Researcher: The surface this binder covers is a patch of aromatic side chains, edged with positive charges, on a YdhG-like domain-containing protein from Bremerella.

The target's sequence is MGNRRPSGVFSPKDLLADFPLSVRDTAQSLRKLVKEAVPDVREKAYPGWRIIGYRQSFYFAFIQPKADHVRLGFQWGTRLPDEEGLLEGEELSHIRYVPFESALDIPVDSITRLVQYASCHK

The 73-residue minibinder starts as SLFRMLSGVEFTEEQKELIRRVAEEGDLQALEELERSVGEDEKAQEAAQYISILLSQNPERLRREVREFLASQ

Co-folded model of the target and the binder:
């Protein structure tokens, strides 16, 4: 309502609460995957852009929930090896993403490798 | 908005020039240098991430909002 929040209180859970359960579950699975792939990663939710960003030195990835799916985006996606053809967004200048309609669609080993590579390389 | 986010950060003149190159020229090397130069400044890193997203997804909007920001400086 009209209450004020301290800076930094907004969480990924707060962001995801506005989305349908299937989108929320998918995003939570991706959050777990990213944090397991890069254990020291910094995670932050951004209410204005409706994303969850991931960085070490720089932001290298983000989770973007949508009305009926979730995108896992890579800030420098054009630099990622994609032998399996998972990355979409060829019309974009440098960002690429993988869309997921459910947690069951996540190819865990393949996505883990992409996240690990993105965290270490530009 | 990007304008409000940029206005909340005290960028150096060098960083403003990098921001201009990204928005006007699509200069990805300038974007990479901006990301490096802002270091651990959390608000500046947030701004750099949004610039990156807009450059990729809506470069015309990026250009407009950056022009507005730089003119206000």
């Amino acid at each position: 309502m009209g209450n004020r929040r301290p800076s930094g209180v907004f969480s990924p859970k707060d962001l995801l609460a506005d989305f349908p359960l299937s989108v929320r579950d998918t995003a939570q699975s991706l959050r777990k995957l990213v944090k397991e792939a890069v254990p020291d990663v910094r995670e932050k939710a951004y209410p204005g852009w409706r994303i969850i960003g991931y960085r070490q030195s720089f932001y290298f990835a983000f989770i973007q929930p949508k009305a009926d799916h979730v995108r896992l985006g890579f800030q420098w996606g054009t630099r990622l090896p994609d032998e399996e053809g998972l990355l979409e967004g060829e019309e974009l200048s440098h960002i690429r993403y993988v869309p997921f309609e459910s947690a069951l669609d996540i190819p865990v080993d393949s996505i883990t490798r992409l996240v690990q590579y993105a965290s270490c390389h530009k | 908005s990007l304008f409000r986010m940029l206005s909340g950060v005290e960028f150096t003149e060098e960083q403003k020039e990098l921001i201009r190159r990204v928005a006007e020229e699509g200069d990805l090397q300038a974007l990479e240098e901006l990301e490096r130069s802002v270091g651990e400044d959390e608000k500046a890193q947030e701004a750099a991430q949004y610039i990156s997203i807009l450059l990729s997804q809506n470069p015309e909007r990026l250009r407009r909002e950056v022009r507005e920001f730089l003119a206000s400086q």

How do they meet?

Modeller: Mainly through the binder's third helix, beside target W76 and H94, and its fourth, which runs past target Y46, W49, H94 and I95. All structures and binding effects here are model predictions, not experimental findings. Each mutant is built on, and compared with, the best design so far, the incumbent.

Researcher: Binder L28 rests against target W76 and H94. What is the expected outcome of L28M?

Modeller: Probably much diminished binding. The model cannot place this mutant reliably, so its contacts are unknown. Leucine's branched shape may suit those rings better than a longer, more flexible methionine.

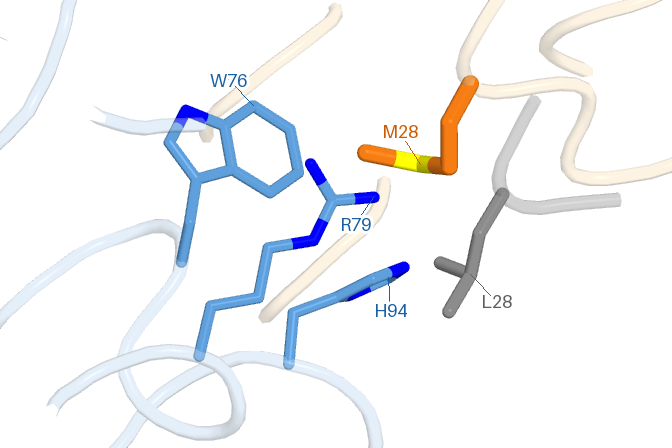
L28M near target W76, R79 and H94, with the old side chain gray, the new one orange and target residues blue. Here and below, any dashes link polar atoms that lie close in one sampled model; the description keeps to bonds found in a majority of the models.

Researcher: Binder R36 only grazes target F58. True or false: R36E and the incumbent bind about equally.

Modeller: False; the mutant is predicted to bind far worse, and its position is uncertain. Such a faint contact does not explain the cost of reversing this charge.

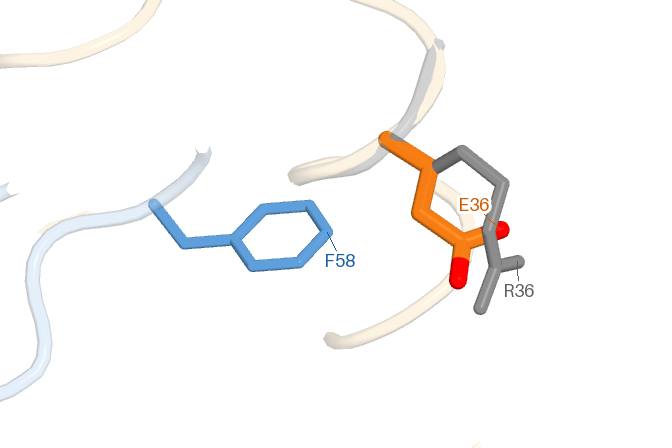
R36E laid onto the earlier design's pose, beside target F58.

Researcher: Binder L55 leans on target H94. How would L55V change engagement?

Modeller: It sharply weakens predicted engagement, leaving no trustworthy arrangement. Valine is shorter and less comfortable in a helix, so it may fail to cover the histidine ring.

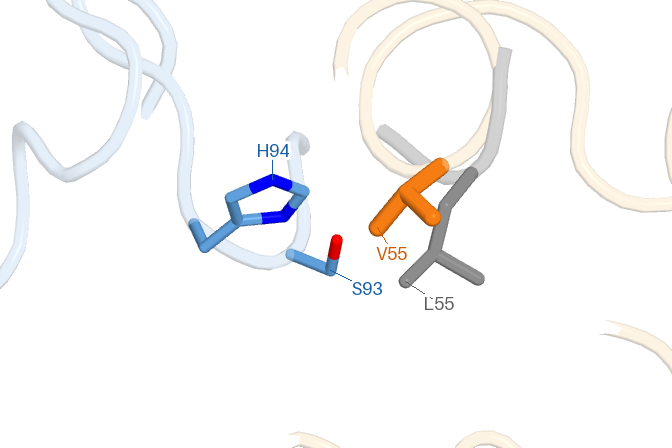
L55V laid onto the earlier design's pose, near target S93 and H94.

Researcher: Binder S56 sits against target I95. What should we expect from S56V?

Modeller: Probably a large loss of binding, again without a dependable placement. A hydrophobic neighbour might seem to welcome valine, but there may be no room for a branch so near the backbone.

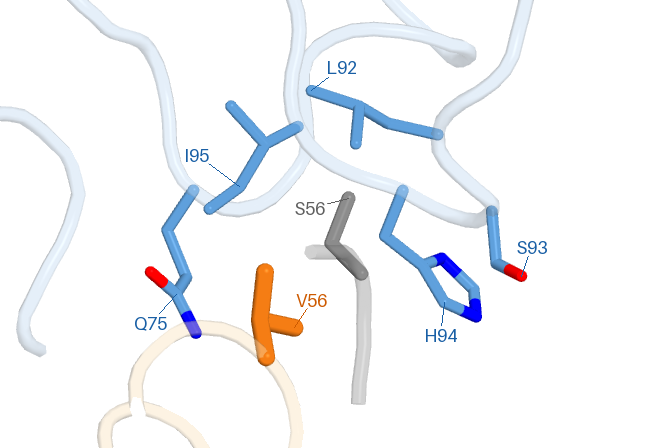
S56V among target Q75, L92, S93, H94 and I95.

Researcher: Binder Q57 just brushes target Q64. Suppose I claim Q57F binds about as well as the incumbent.

Modeller: False; it is predicted to bind better, and becomes the incumbent. The new ring lies against target L92 and I95, probably burying hydrophobic surface that glutamine left unused. Binder I53 also reaches target W49, although binder E42 loses its salt bridge to target R55.

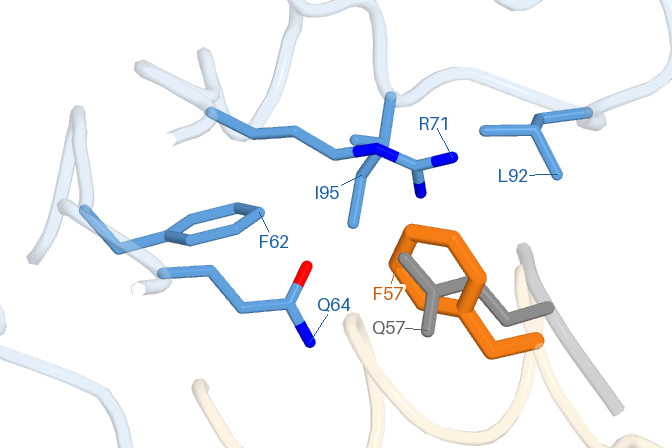
Q57F with target F62, Q64, R71, L92 and I95.

Researcher: Binder E42 now forms a salt bridge with target K44. What would E42W do to engagement?

Modeller: It weakens it in the model. Tryptophan lies against target R42 and R55, but the K44 bridge goes, as do binder E40's bridges to both arginines. This positive patch seems to prefer a carboxylate to a ring.

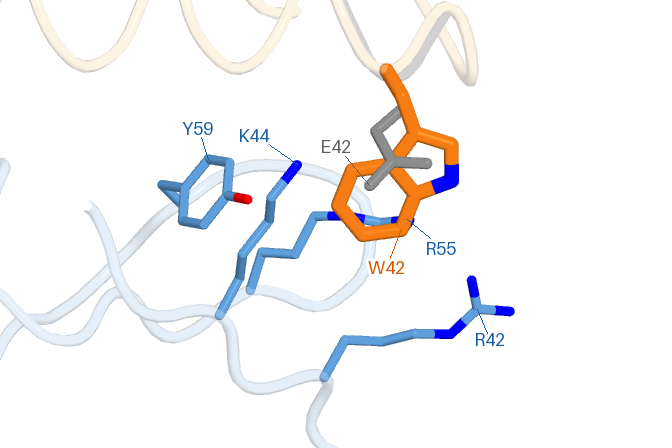
E42W near target R42, K44, R55 and Y59.

Researcher: Binder L31 touches target W76 and H94. What is the forecast for L31V?

Modeller: Probably diminished binding. Valine keeps W76 but misses H94, and binder E35 loses packing against target W76 and K122. Leucine's extra length seems necessary to span both rings.

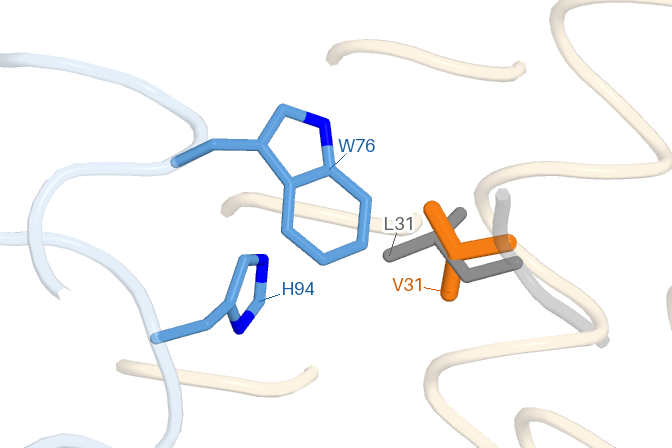
L31V beside target W76 and H94.

Researcher: Binder L28 contacts that same pair. True or false: L28F roughly matches the incumbent.

Modeller: False; predicted binding is far worse, and the model finds no convincing fit. Phenylalanine and methionine are both hydrophobic, so this spot apparently selects for leucine's size and shape.

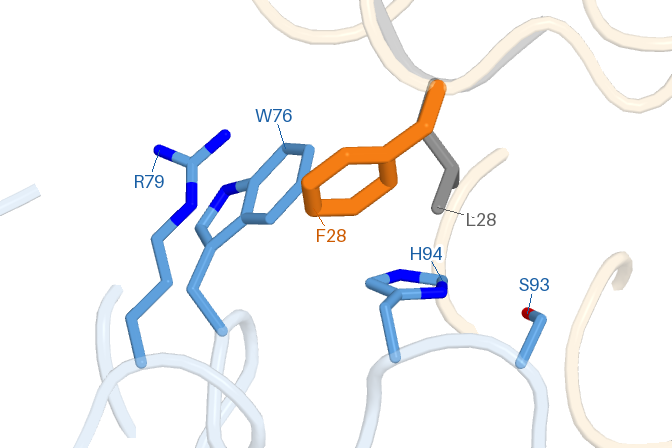
L28F laid onto the earlier design's pose, near target W76, R79, S93 and H94.

Researcher: Binder S52 hydrogen-bonds to target Q75 and H94. How would S52P affect engagement?

Modeller: It should weaken it greatly, and the complex cannot be modelled with confidence. Proline has no hydroxyl to make those bonds and probably distorts the fourth helix too.

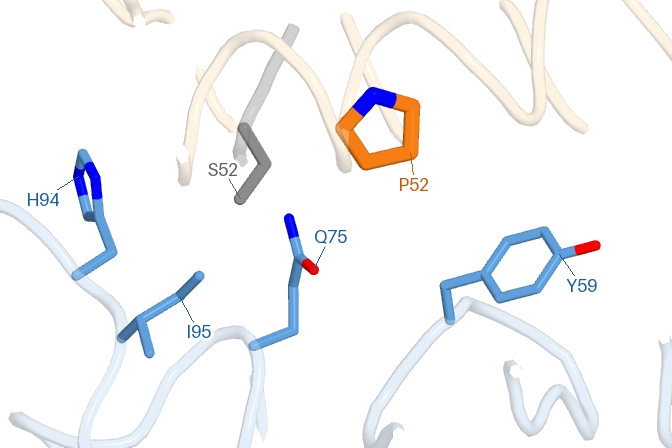
S52P with target Y59, Q75, H94 and I95.

Researcher: Returning to binder E42 and its bridge to target K44, what is expected of E42K?

Modeller: Probably much poorer binding. Lysine makes no lasting contact, and binder E40 again loses its bridges to target R42 and R55. Charge repulsion would explain why it fares worse than neutral tryptophan.

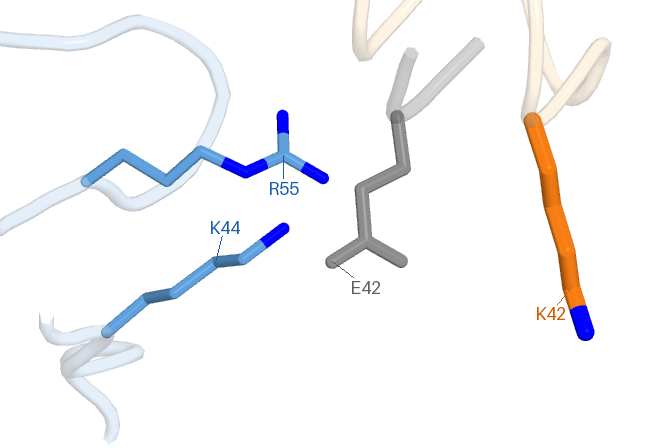
E42K near target K44 and R55.

Researcher: Binder E13, in the second helix, has no persistent contact with the target. Is it true that E13P binds about like the incumbent?

Modeller: True, according to the prediction, so the incumbent stays. Proline makes no regular contact either, and is probably tolerated because it lies away from the interface.

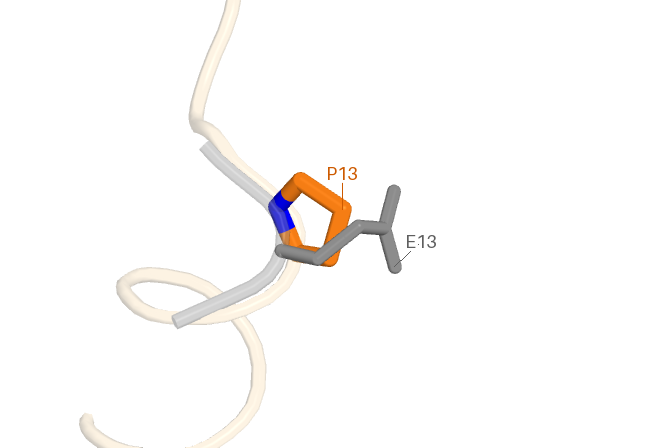
E13P, with no target residue close enough to draw.

Researcher: Binder S56 currently touches target L92 and I95 and hydrogen-bonds to target S93 and H94. How would S56A alter engagement?

Modeller: It strengthens predicted engagement, and this mutant takes over, keeping F57. Alanine retains only the I95 contact, but binder Q49 gains a hydrogen bond to target Q75, and binder S52 regains a backbone bond to target H94. Given the valine result, a small, helix-favouring residue probably lets the helix seat better.

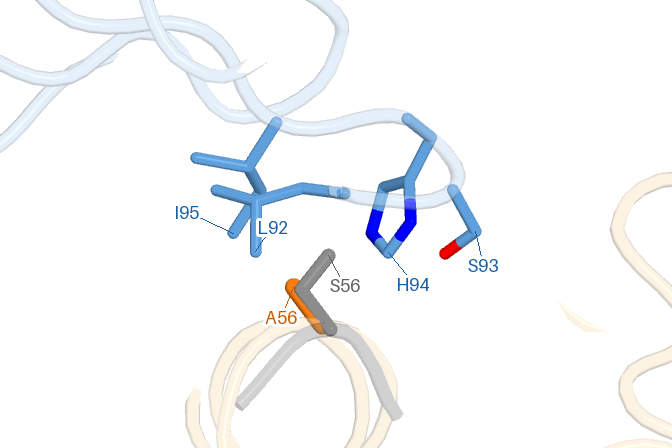
S56A beside target L92, S93, H94 and I95.

Researcher: Binder Q49 lies against target W49 and Y59 and bonds to target Q75. What outcome is likely for Q49N?

Modeller: Probably unchanged binding, so glutamine stays. Asparagine keeps all three partners, suggesting that a shorter amide can do the same job.

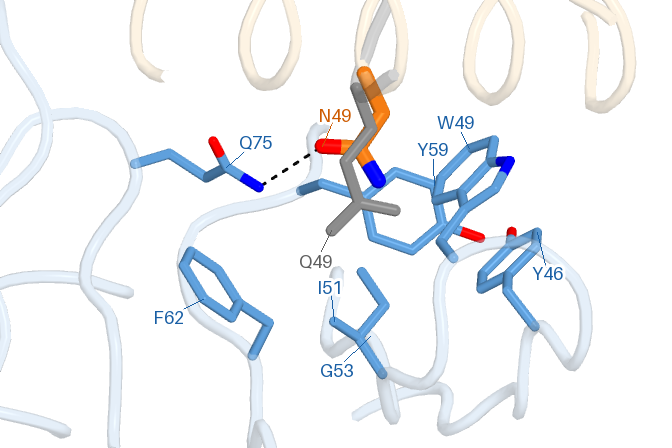
Q49N among target Y46, W49, I51, G53, Y59, F62 and Q75.

Researcher: Binder S52 bonds to target Q75 and H94, with that backbone bond besides. Claim: S52T and the incumbent bind about equally.

Modeller: False; the prediction is far worse. Threonine touches Q75 but loses the hydrogen bonds, and binder Q49 loses its own to that residue. The added methyl probably crowds the hydroxyl out of position. Together with proline, this points to a need for serine itself.

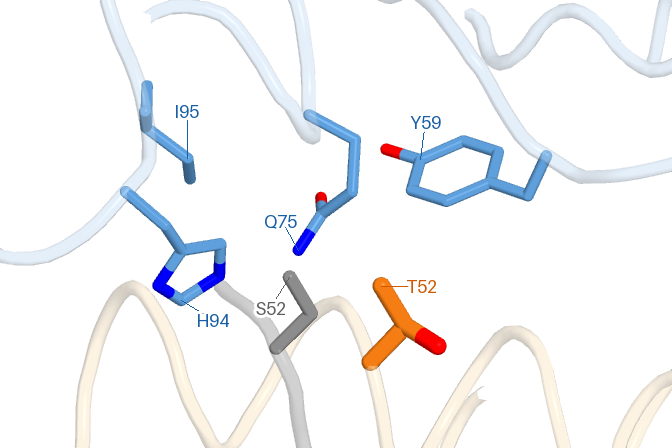
S52T with target Y59, Q75, H94 and I95.

Researcher: Binder Q45 rests against target F58. How would engagement respond to Q45W?

Modeller: It is predicted to weaken severely. Tryptophan touches more, spreading over target R55, S57, F58 and Y59, but the bridge from binder E40 to target R42 and the bond from binder Q49 to target Q75 disappear. The rigid bulk may push the helix out of place.

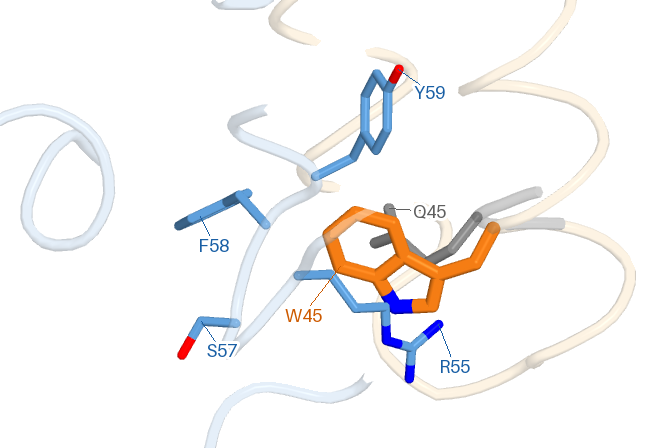
Q45W beside target R55, S57, F58 and Y59.

Researcher: Binder Y50 contacts target W49. What is the expected result of Y50I?

Modeller: Probably improved binding, making this the incumbent, with A56 and F57 retained. Isoleucine touches both target Y46 and W49. Binder L2 also reaches W49, and binder Q49 now touches and hydrogen-bonds to Y46. The more compact side chain seems to let its neighbours close around those rings.

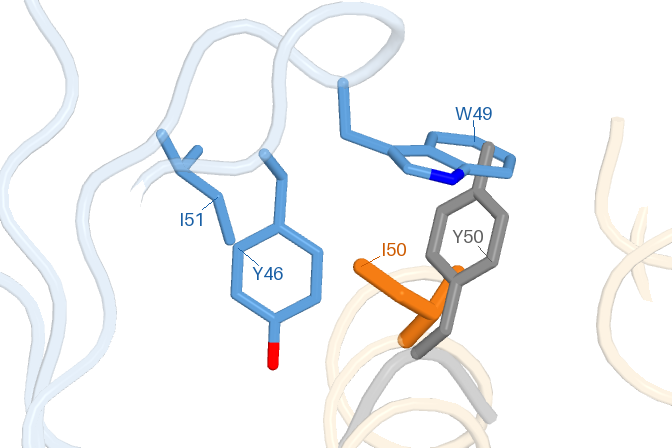
Y50I near target Y46, W49 and I51.

Researcher: Binder L55 still leans on target H94. True or false: L55E binds about as well as the incumbent.

Modeller: False; computed binding is far worse, even though glutamate keeps that contact and adds hydrogen bonds to target S93 and H94. These may not repay the cost of partly burying a charge. Taken with valine, the site seems to need both leucine's reach and its nonpolar character.

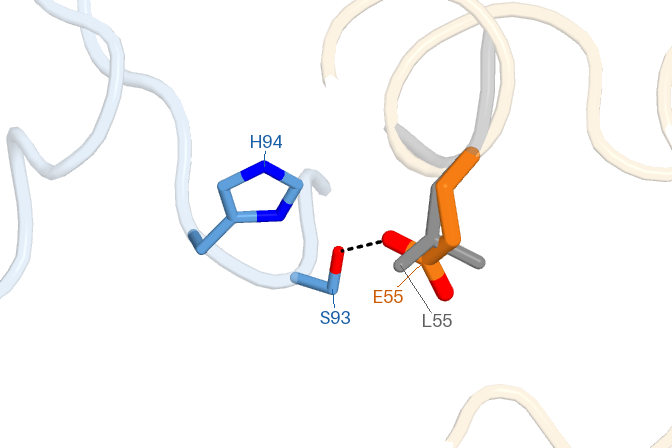
L55E beside target S93 and H94.

Researcher: Binder S1 skims target W49. How would S1M change engagement?

Modeller: It leaves predicted engagement about unchanged, and is not kept. Methionine also only skims the ring, perhaps because the chain end is too mobile to settle there.

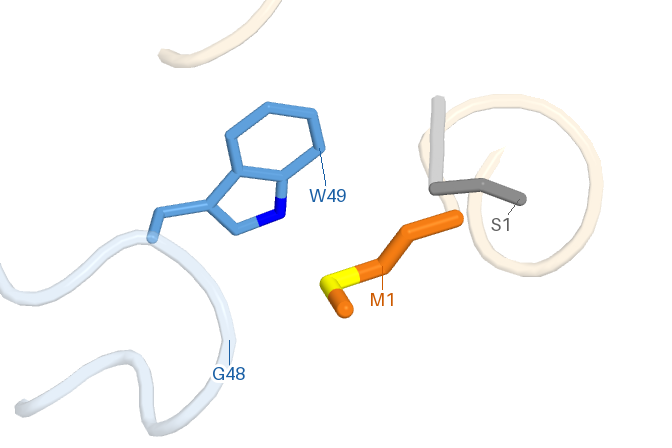
S1M near target G48 and W49.

Researcher: Binder Q45 now touches target R55, F58 and Y59 and hydrogen-bonds to the backbone of target S57. What do you expect from Q45R?

Modeller: Probably unchanged binding, so the incumbent stands. Arginine keeps the backbone bond and the R55 and Y59 contacts, despite bringing like charges together and costing binder E40 both salt bridges. A slender, flexible side chain apparently fits where tryptophan does not.

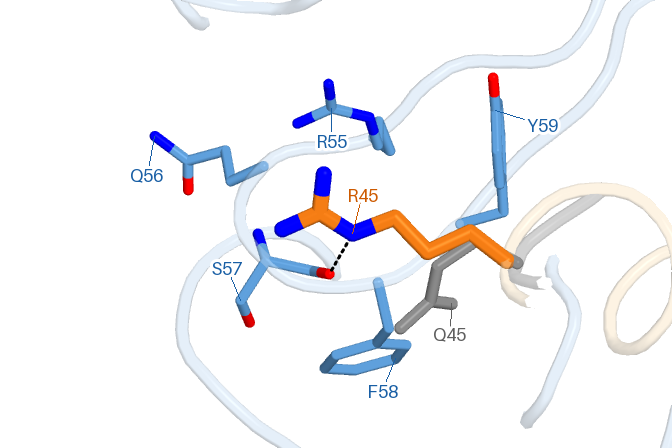
Q45R with target R55, Q56, S57, F58 and Y59.

Researcher: Which design comes out best overall?

Modeller: The one carrying Y50I, S56A and Q57F, all in the fourth helix. It is predicted to bind far better than the starting design, with a confidently modelled interface.

Its sequence is SLFRMLSGVEFTEEQKELIRRVAEEGDLQALEELERSVGEDEKAQEAAQIISILLAFNPERLRREVREFLASQ

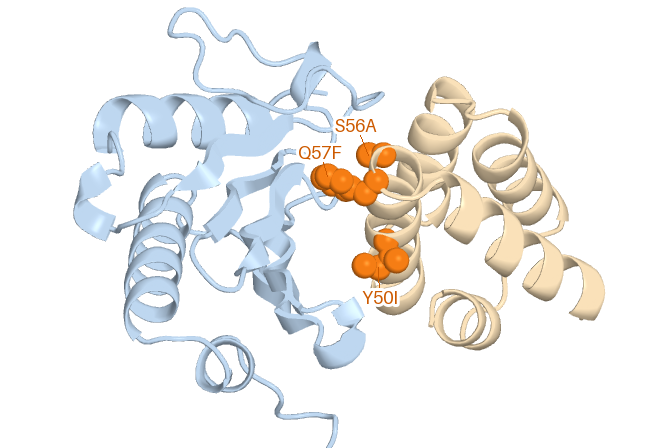
The whole final complex, with the target pale blue, the binder pale orange and side chains that differ from the start as orange spheres.

Researcher: So what does this target want from a binder?

Modeller: The predictions favour leucines at binder 28, 31 and 55, covering target W76 and H94, and serine at binder 52, bonding to target Q75 and H94. They favour alanine at binder 56 against target I95, phenylalanine at 57 over target L92 and I95, and isoleucine at 50 between target Y46 and W49. Either amide serves at binder 49, and glutamine or arginine at 45.

They also favour keeping binder R36, for unclear reasons, and glutamate at binder 42, near the target's positive patch, although its salt bridge comes and goes. Binder E32, E35 and E40 pair with positive target residues too, but none is itself replaced here.

The things to avoid are reshaping the leucines, adding a branch at binder 52 or 56, and placing proline at 52, tryptophan at 42 or 45, positive charge at 42 or negative charge at 55. Extra contacts alone do not ensure better predicted binding; a replacement also has to leave its neighbours well seated.